# A minibinder against an L1 RRM domain-containing protein

The starting design was a 67-residue minibinder with three helices, set against a loop and neighboring strands of the L1 transposable element RRM domain-containing protein from Poecilia formosa. The structures and outcomes described here were computed with a structural model and, though likely, have not been checked by measurement.

Target sequence: PNITNLFSEVVKMRNMLQSVVADVSTIKQATSEAETRISRLEDTSERLHTAVGERSKLTEAMLDRMQALENHSKRNNVRVIGLKETIGTDGTLLSCARKMLTEGLGVRDDAEFEIERAHRAFAPLPDPNRAPVLIRFLRQSARDKVIMAAKEKRGFEWQDCRPSVFPDMTKELAEKRKAFTAVKKKLQE

Starting binder: PLDFTPEEYADHYENLEAGYDDDDLDYAIEDAREFIEENEGSLSPEELEYYRHAYRRMREMREARAQ

Backbone model:
């Protein structure tokens, strides 16, 4: 009876062991498949990371070129601060700007002196009544003469205003110039 | 503390620009867009609303002319 019962229990243990072996084999296969999928994901992630990095570099280069083009397009512009906002409201702003520069600054009104456009730019808050006039010259040489005349005059009056004339530039360039000006002032002291 | 609204600011620019031809208005709109883009990282949402409102009104005025 003990031998018969023991043999029966050995058979049951063998069957259980076979089942465990089958389960382990299934788990090993599932693990191998998971490792393959992880390896493929790692490869894809690496390629994506590289592609994003290259796109980021291209984007930076394109932004730098756009800023350079914007500053180049502003080479022909000046900004006028302090010109009464009633001036030019009837559509005569271009002719008023011309008179201000010739009569007020004394710039010669010749064939090379031509204003292409003039408009009011946004006024920085809190003073909406101080809208700057942006003037675009056809020729950079005319723009440069106006800037030089404004520096030499050190201020002028025209039609009960005291306008100031400055170069037009991007915010980045203006900030760079402010830092340089502060250093220059300290060196002169 | 501002003593005017974004609507009043936009009205101000609409009046200044009423006499512009299409090319001058297009240039002013582009200048306004550039101003907003250059400053939107450094200005409060309240301040930006003034400029954005005026810019929107300028574009609406230009589109009306294209009609």
């Amino acid at each position: 009876p003990n031998i018969t019962n023991l043999f029966s229990e050995v058979v049951k243990m063998r069957n259980m062991l076979q089942s465990v072996v089958a389960d382990v084999s299934t788990i090993k296969q599932a693990t191998s498949e998971a490792e393959t999928r992880i390896s493929r994901l790692e490869d894809t992630s690496e390629r994506l990371h590289t592609a994003v990095g290259e796109r980021s570099k291209l984007t930076e280069a394109m932004l730098d070129r756009m800023q350079a083009l914007e500053n180049h397009s502003k080479r022909n512009n000046v900004r006028v601060i302090g010109l009464k906002e009633t001036i030019g409201t009837d559509g005569t702003l271009l002719s008023c700007a011309r008179k201000m520069l010739t009569e007020g600054l004394g710039v010669r009104d010749d064939a090379e002196f031509e204003i292409e456009r003039a408009h009011r730019a946004f006024a920085p808050l809190p003073d909406p009544n101080r809208a700057p006039v942006l003037i675009r010259f056809l020729r950079q040489s005319a723009r440069d003469k106006v800037i030089m005349a404004a520096k030499e005059k050190r201020g002028f009056e025209w039609q009960d205003c005291r306008p100031s004339v400055f170069p037009d530039m991007t915010k980045e360039l203006a900030e760079k110039r402010k830092a340089f000006t502060a250093v220059k002032k300290k060196l002169q002291e | 503390p501002l003593d005017f609204t974004p609507e009043e600011y936009a009205d101000h620019y609409e009046n200044l620009e009423a006499g512009y031809d299409d090319d001058d208005l297009d240039y002013a709109i582009e200048d306004a867009r550039e101003f907003i883009e250059e400053n939107e990282g450094s200005l409060s949402p309240e301040e930006l609303e003034y400029y954005r409102h005026a810019y929107r009104r300028m574009r609406e005025m230009r589109e009306a002319r294209a009609q």

The binder's N-terminus and first helix followed the target's loop from Ala121 to Asn129. Its second helix crossed the target's His119 and reached Arg79 and Lys74, while its third lay against the target's Phe122 and Leu125. Each mutant changed two binder residues and was compared with the incumbent, the best design up to that point.

Mutant 1. Changing aspartate 24 to methionine and alanine 28 to leucine, both in the second helix, gave a predicted loss. Asp24 had only grazed the target's Arg117 and Ala118, while Ala28 rested on its His119. The model could not place the mutant reliably. Leucine may have been too bulky for the space beside the histidine.

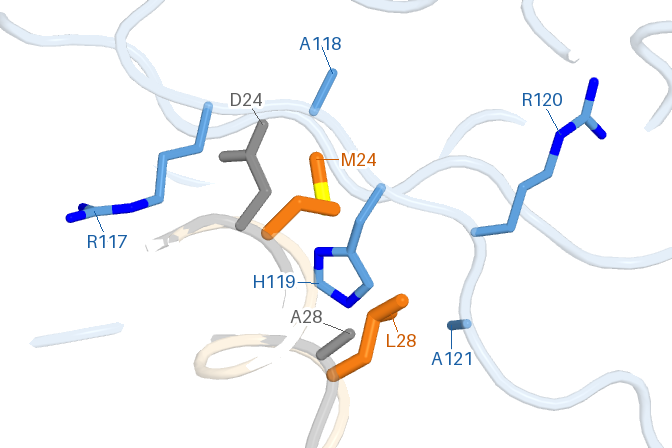
Leu28 and Met24 overlaid on the earlier pose near Arg117 and His119, with old side chains gray, new ones orange and target residues blue. Here and below, any dashes link polar atoms that lie close in one sampled model; some don't hold up in repeat predictions, and the text doesn't count them.

Mutant 2. Aspartate 23 to glutamine with serine 42 to glutamine left predicted affinity about level. In the second helix, Gln42 hydrogen-bonded to the target's Lys171, which serine had hardly reached, while Gln23 gave up a faint contact with its Arg117. The new bond brought no evident net benefit, and the incumbent stayed.

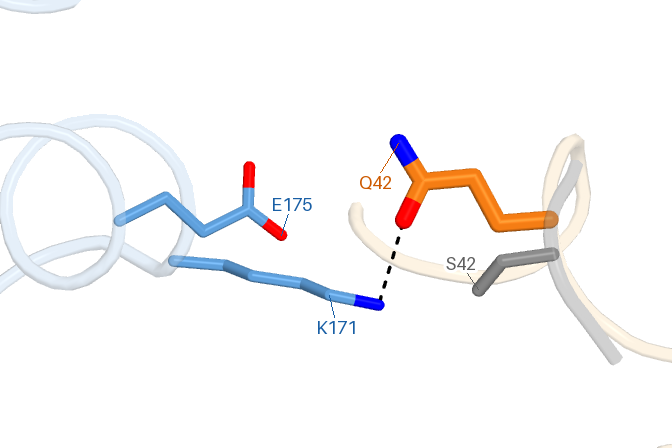
Serine 42 to glutamine, beside the target's Lys171 and Glu175.

Mutant 3. Predicted affinity decreased with tyrosine 9 to methionine and aspartate 31 to isoleucine. Tyr9, in the first helix, had bonded to the target's Ala123 backbone and lain against Leu125 and Pro128. Asp31, in the second, had formed a salt bridge with the target's Arg79 and a hydrogen bond with His119. Neither replacement could supply those polar interactions, and no dependable pose emerged.

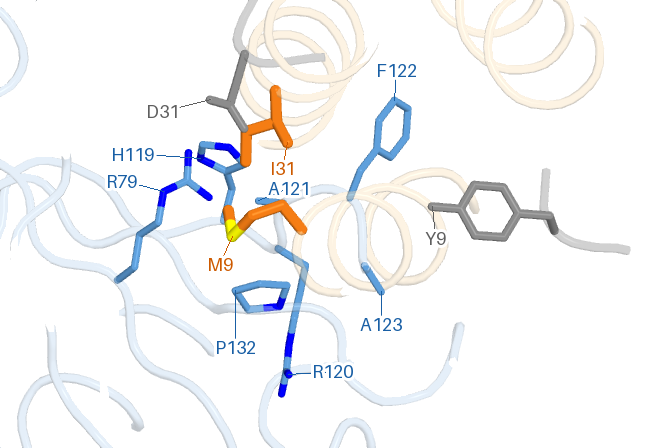
Met9 and Ile31 overlaid on the earlier pose, near the target's Arg79, His119 and Ala123.

Mutant 4. Histidine 12 to serine and methionine 58 to isoleucine produced a predicted loss. From the first helix, His12 had hydrogen-bonded to the target's Glu85 and Pro128 backbone, a gap serine was probably too short to span. Met58, in the third helix, had touched the target's Phe122. The mutant's placement was uncertain, and either change could have been responsible.

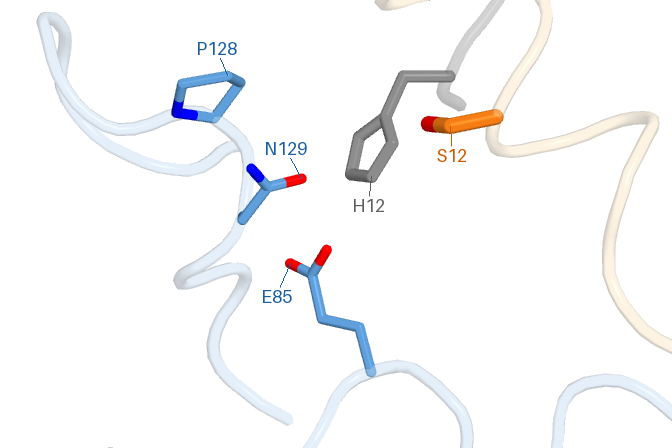
Ser12 overlaid on the earlier pose, near the target's Glu85, Pro128 and Asn129.

Mutant 5. Pairing histidine 12 to methionine with tyrosine 13 to valine lowered predicted affinity. Tyr13 had bonded to the target's backbone at Ala121 and Ala123 and leaned on Phe122. Both new side chains lacked hydrogen-bond donors, which may have loosened the first helix, but the model offered no reliable arrangement to inspect.

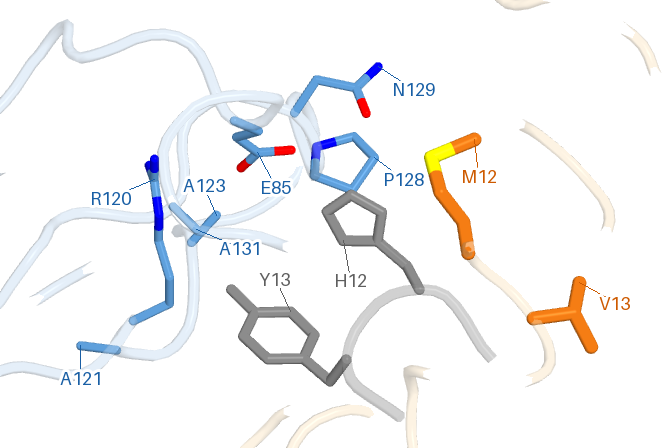
Val13 and Met12 overlaid on the earlier pose, near the target's Glu85, Ala121 and Ala123.

Mutant 6. Glycine 19 to asparagine and tyrosine 20 to glutamate, in the loop after the first helix, brought a predicted loss. Gly19 had skimmed the target's Gly91, and Tyr20 had covered its His119 while bonding to the Arg120 backbone. The mutant found no settled position. Losing either the ring or glycine's flexibility could explain that.

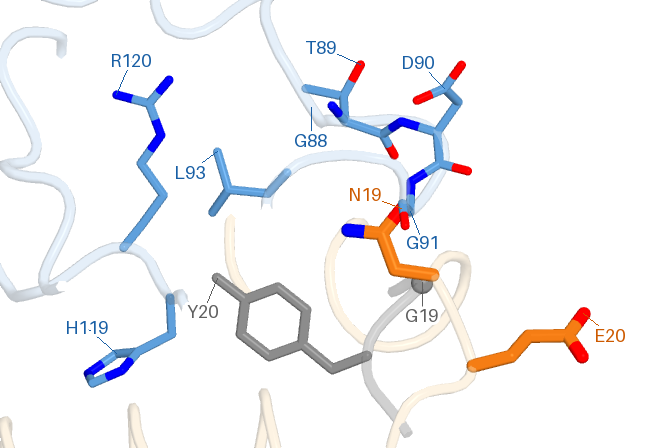
Glu20 and Asn19 overlaid on the earlier pose, near the target's Gly91, His119 and Arg120.

Mutant 7. With leucine 16 to tyrosine and tyrosine 27 to glutamate, predicted affinity fell. Leu16, in the first helix, had fitted against the target's Glu85 and Arg120. Tyr27, in the second, had bonded to the target's Asn77 and spread over Arg117, His119 and Leu134, a surface glutamate would likely cover poorly. The new contacts could not be determined with confidence.

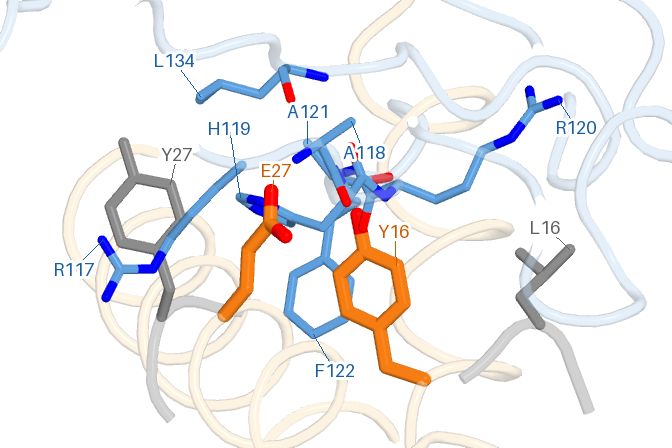
Glu27 and Tyr16 overlaid on the earlier pose, near the target's Arg117, Arg120 and Leu134.

Mutant 8. Glutamate 17 to tyrosine and serine 42 to tryptophan gave a large predicted gain. Both original residues had scarcely met the target. Tyr17, in the first helix, now lay along the target's Arg120 and bonded to its backbone, while Trp42 pressed against its Lys171. Aromatic rings pack well on the long side chains of arginine and lysine, so either mutation could have helped. Elsewhere, the binder's Asp24 gained a salt bridge to Arg117, while Leu16 left Arg120 and Met58 left Phe122. This became the incumbent, carrying both mutations forward.

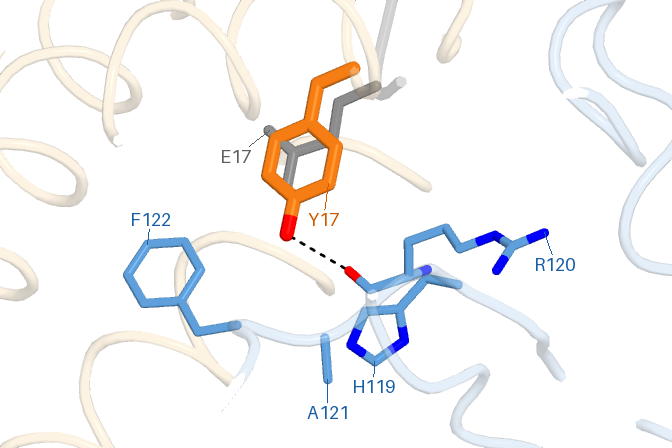
Glutamate 17 to tyrosine, beside the target's His119, Arg120 and Phe122.

Mutant 9. Predicted affinity increased with tyrosine 13 to lysine and alanine 32 to aspartate. Lys13 kept contact with the target's Phe122 but lacked tyrosine's backbone bonds, and Asp32, in the second helix, touched Phe122 as alanine had. Other binder residues shifted: Tyr9 reached Phe122, His12 packed against Glu85 and Leu16 regained Arg120, while Tyr51 lost its bond to the Leu125 backbone and Ala54 drew back from Phe122. The mutated residues' own contacts did not explain the gain, though the resettling might. Both mutations were kept in the new incumbent.

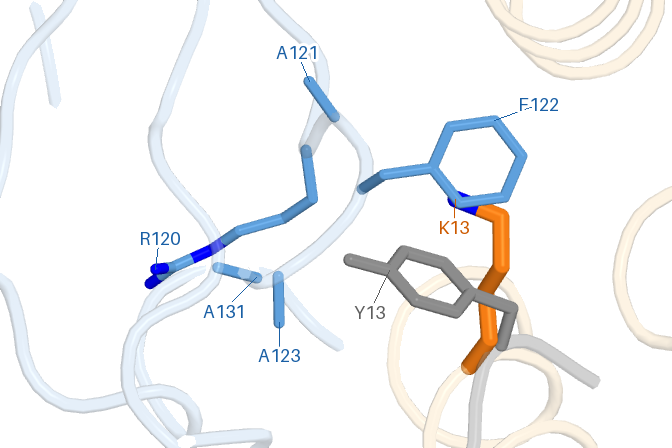
Tyrosine 13 to lysine, beside the target's Ala121, Phe122 and Ala123.

Mutant 10. Lysine 13 to proline and aspartate 23 to asparagine caused a large predicted loss. Lys13 had rested on the target's Phe122, and Asp23 by now formed a salt bridge with its Arg117. No trustworthy pose remained. Proline may have distorted the first helix, and asparagine removed the charge needed for the bridge.

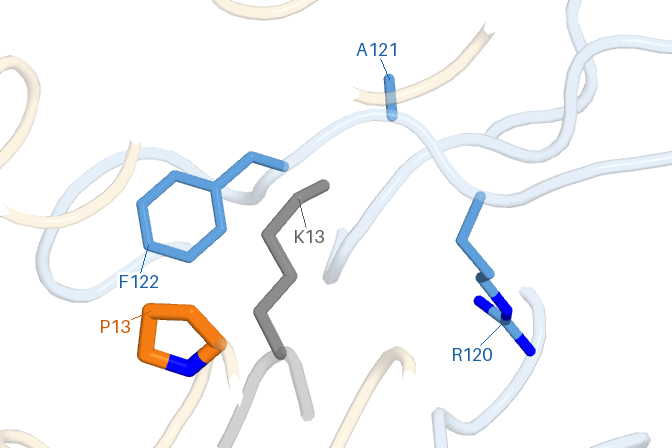
Lysine 13 to proline, beside the target's Arg120, Ala121 and Phe122.

Mutant 11. Lysine 13 to methionine together with tyrosine 51 to tryptophan sharply decreased predicted affinity. Met13 still touched the target's Phe122. In the third helix, Trp51 kept tyrosine's contacts with Phe122 and the Ala123 backbone and extended over the target's Pro124 to Pro126. However, the binder's Tyr9 lost its Ala123 bond, and both it and Leu2 lost Leu125. The larger ring may have disturbed its neighbors' grip despite its own wider reach.

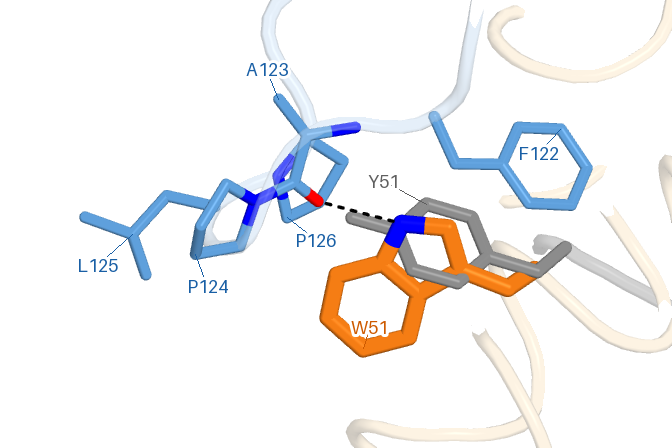
Tyrosine 51 to tryptophan, along the target's loop from Phe122 to Pro126.

Mutant 12. Tyrosine 17 to isoleucine and glycine 19 to leucine led to a steep predicted loss, with no credible placement. Isoleucine could not reproduce Tyr17's ring contact or hydrogen bond at the target's Arg120. Gly19 had come close enough to the target's Thr89 for their backbones to bond, an approach that a side chain might obstruct.

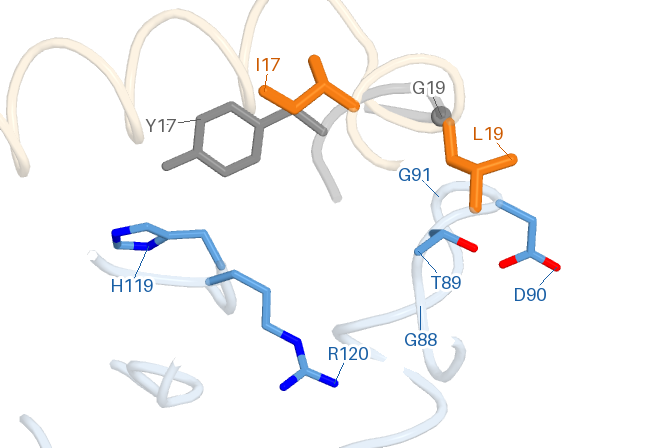
Leu19 and Ile17 overlaid on the earlier pose, near the target's Thr89 and Arg120.

Mutant 13. Predicted affinity dropped greatly on changing phenylalanine 4 to tyrosine and tyrosine 9 to arginine. Phe4, in the N-terminal loop, had shared the target's Leu125 and Pro128 with Tyr9, which also bonded to the Ala123 backbone. The mutant's pose was unresolved. A charged arginine plausibly suited this nonpolar patch poorly.

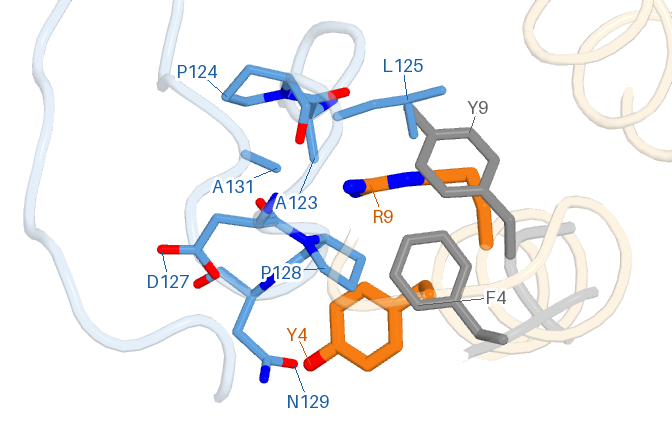
Arg9 and Tyr4 overlaid on the earlier pose, near the target's Ala123, Leu125 and Pro128.

Mutant 14. Phenylalanine 4 to tyrosine, this time with tyrosine 20 to glutamate, gave a large predicted loss. Tyr4 kept the target's Pro128 and traded packing on Leu125 for a bond to its backbone. Glu20 lost the target's His119 and Arg120, merely brushing Gly91, Leu93 and Ala118. The binder's Tyr17 also stopped packing against Arg120, and Asp23 lost its bridge to Arg117. Together with mutant 6, this suggested that the ring at position 20 supported the region, though neither mutant isolated it.

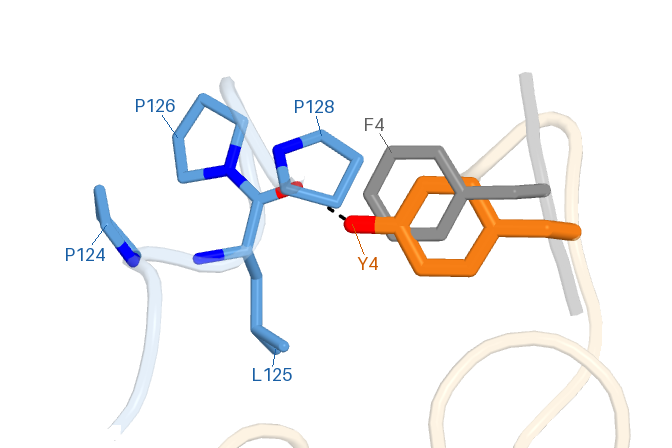
Phenylalanine 4 to tyrosine, beside the target's Leu125, Pro126 and Pro128.

Mutant 15. Histidine 12 to methionine and leucine 16 to isoleucine decreased predicted affinity. Met12 touched the target's Pro128 without histidine's hydrogen bonds, Ile16 kept Arg120, and both lost the target's Glu85. The binder's Tyr17 packing, Gly19 backbone bond and Asp23 salt bridge also lapsed. New contacts from Asp23's backbone to Arg117 and from Tyr27 to Arg136 apparently did not compensate.

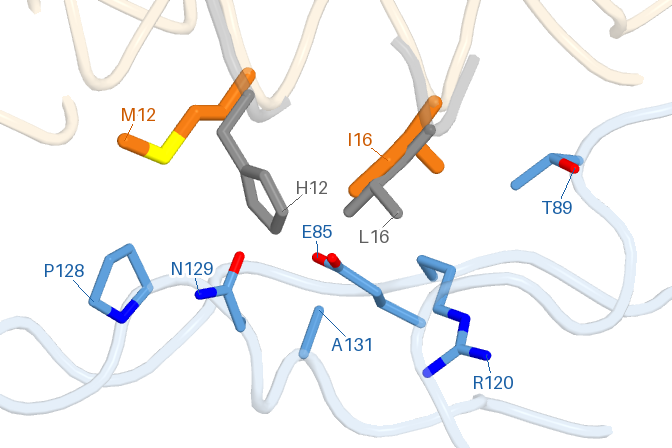
Ile16 and Met12, near the target's Glu85, Arg120 and Pro128.

Mutant 16. Aspartate 24 to phenylalanine with alanine 54 to valine produced a large predicted loss and no reliable complex. Phenylalanine removed Asp24's salt bridge with the target's Arg117. Ala54 had only just reached the target's Phe122, and valine, which is less favorable in helices, may have added to the cost.

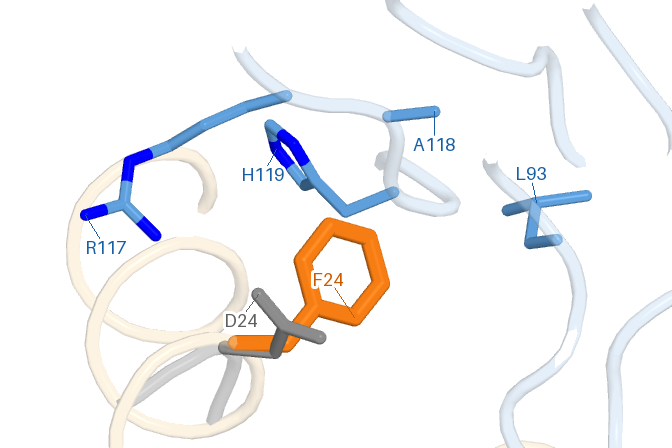
Phe24 overlaid on the earlier pose, near the target's Leu93, Arg117 and His119.

Mutant 17. Tyrosine 9 to tryptophan and glutamate 38 to glutamine lowered predicted affinity markedly, leaving the pose in doubt. Tryptophan may not have matched Tyr9's fit and hydrogen bond in the target's loop. In the second helix, Gln38 removed a charge close to the target's like-charged Glu70, but also the one that had paired with its Lys74.

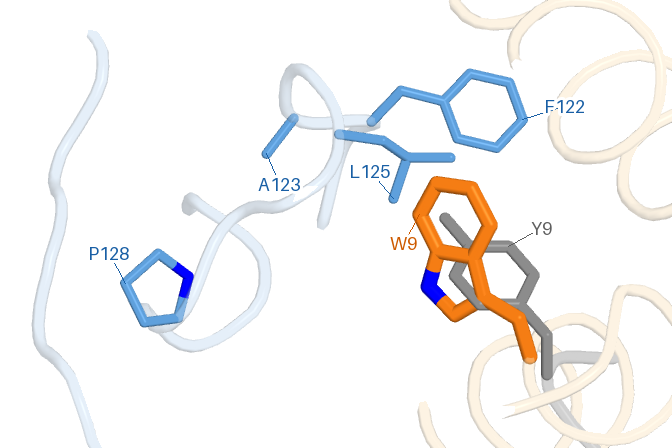
Tyrosine 9 to tryptophan, beside the target's Phe122, Ala123, Leu125 and Pro128.

The best design overall was mutant 9, carrying Lys13, Tyr17, Asp32 and Trp42. It showed a large predicted gain over the start and a confidently modelled interface.

Final binder: PLDFTPEEYADHKENLYAGYDDDDLDYAIEDDREFIEENEGWLSPEELEYYRHAYRRMREMREARAQ

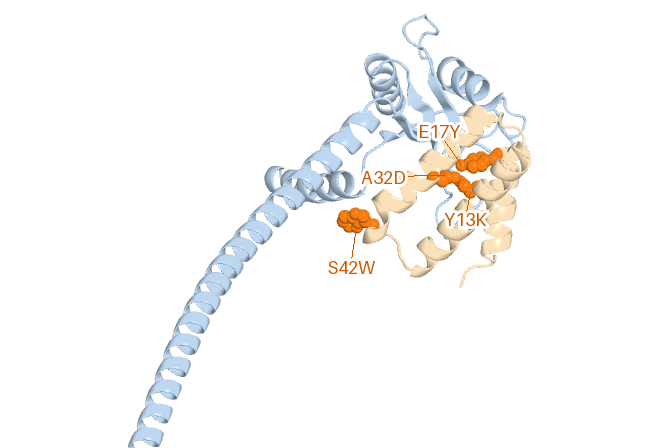
The final complex, with the target pale blue, the binder pale orange and side chains that differ from the start as orange spheres.

Because mutations came in pairs, preferences at single positions remained inferences. The predictions favored aromatic binder residues along the target's stretch from His119 to Pro128: Phe4 and Tyr9 on Leu125 and Pro128, Tyr17 and Tyr20 at Arg120 and His119, Tyr27 over Arg117 and His119, and Phe35 and Tyr51 around Phe122. Tyrosine seemed especially apt where it could both pack and bond to the target's backbone. Away from this stretch, the binder's Trp42 covered the target's Lys171, Glu172 and Glu175.

The favored polar partners on the binder were His12 for the target's Glu85, Asp23 and Asp24 for Arg117, Asp31 for His119 and Glu38 for Lys74. The predictions also favored retaining the binder's Leu16, the small Gly19 and Ala28, and Lys13 together with Asp32. They argued against glutamate in place of the binder's Tyr20 or Tyr27, nonpolar replacements for its polar anchors, proline within its first helix, and enlarging its already well-seated Tyr9 or Tyr51 to tryptophan.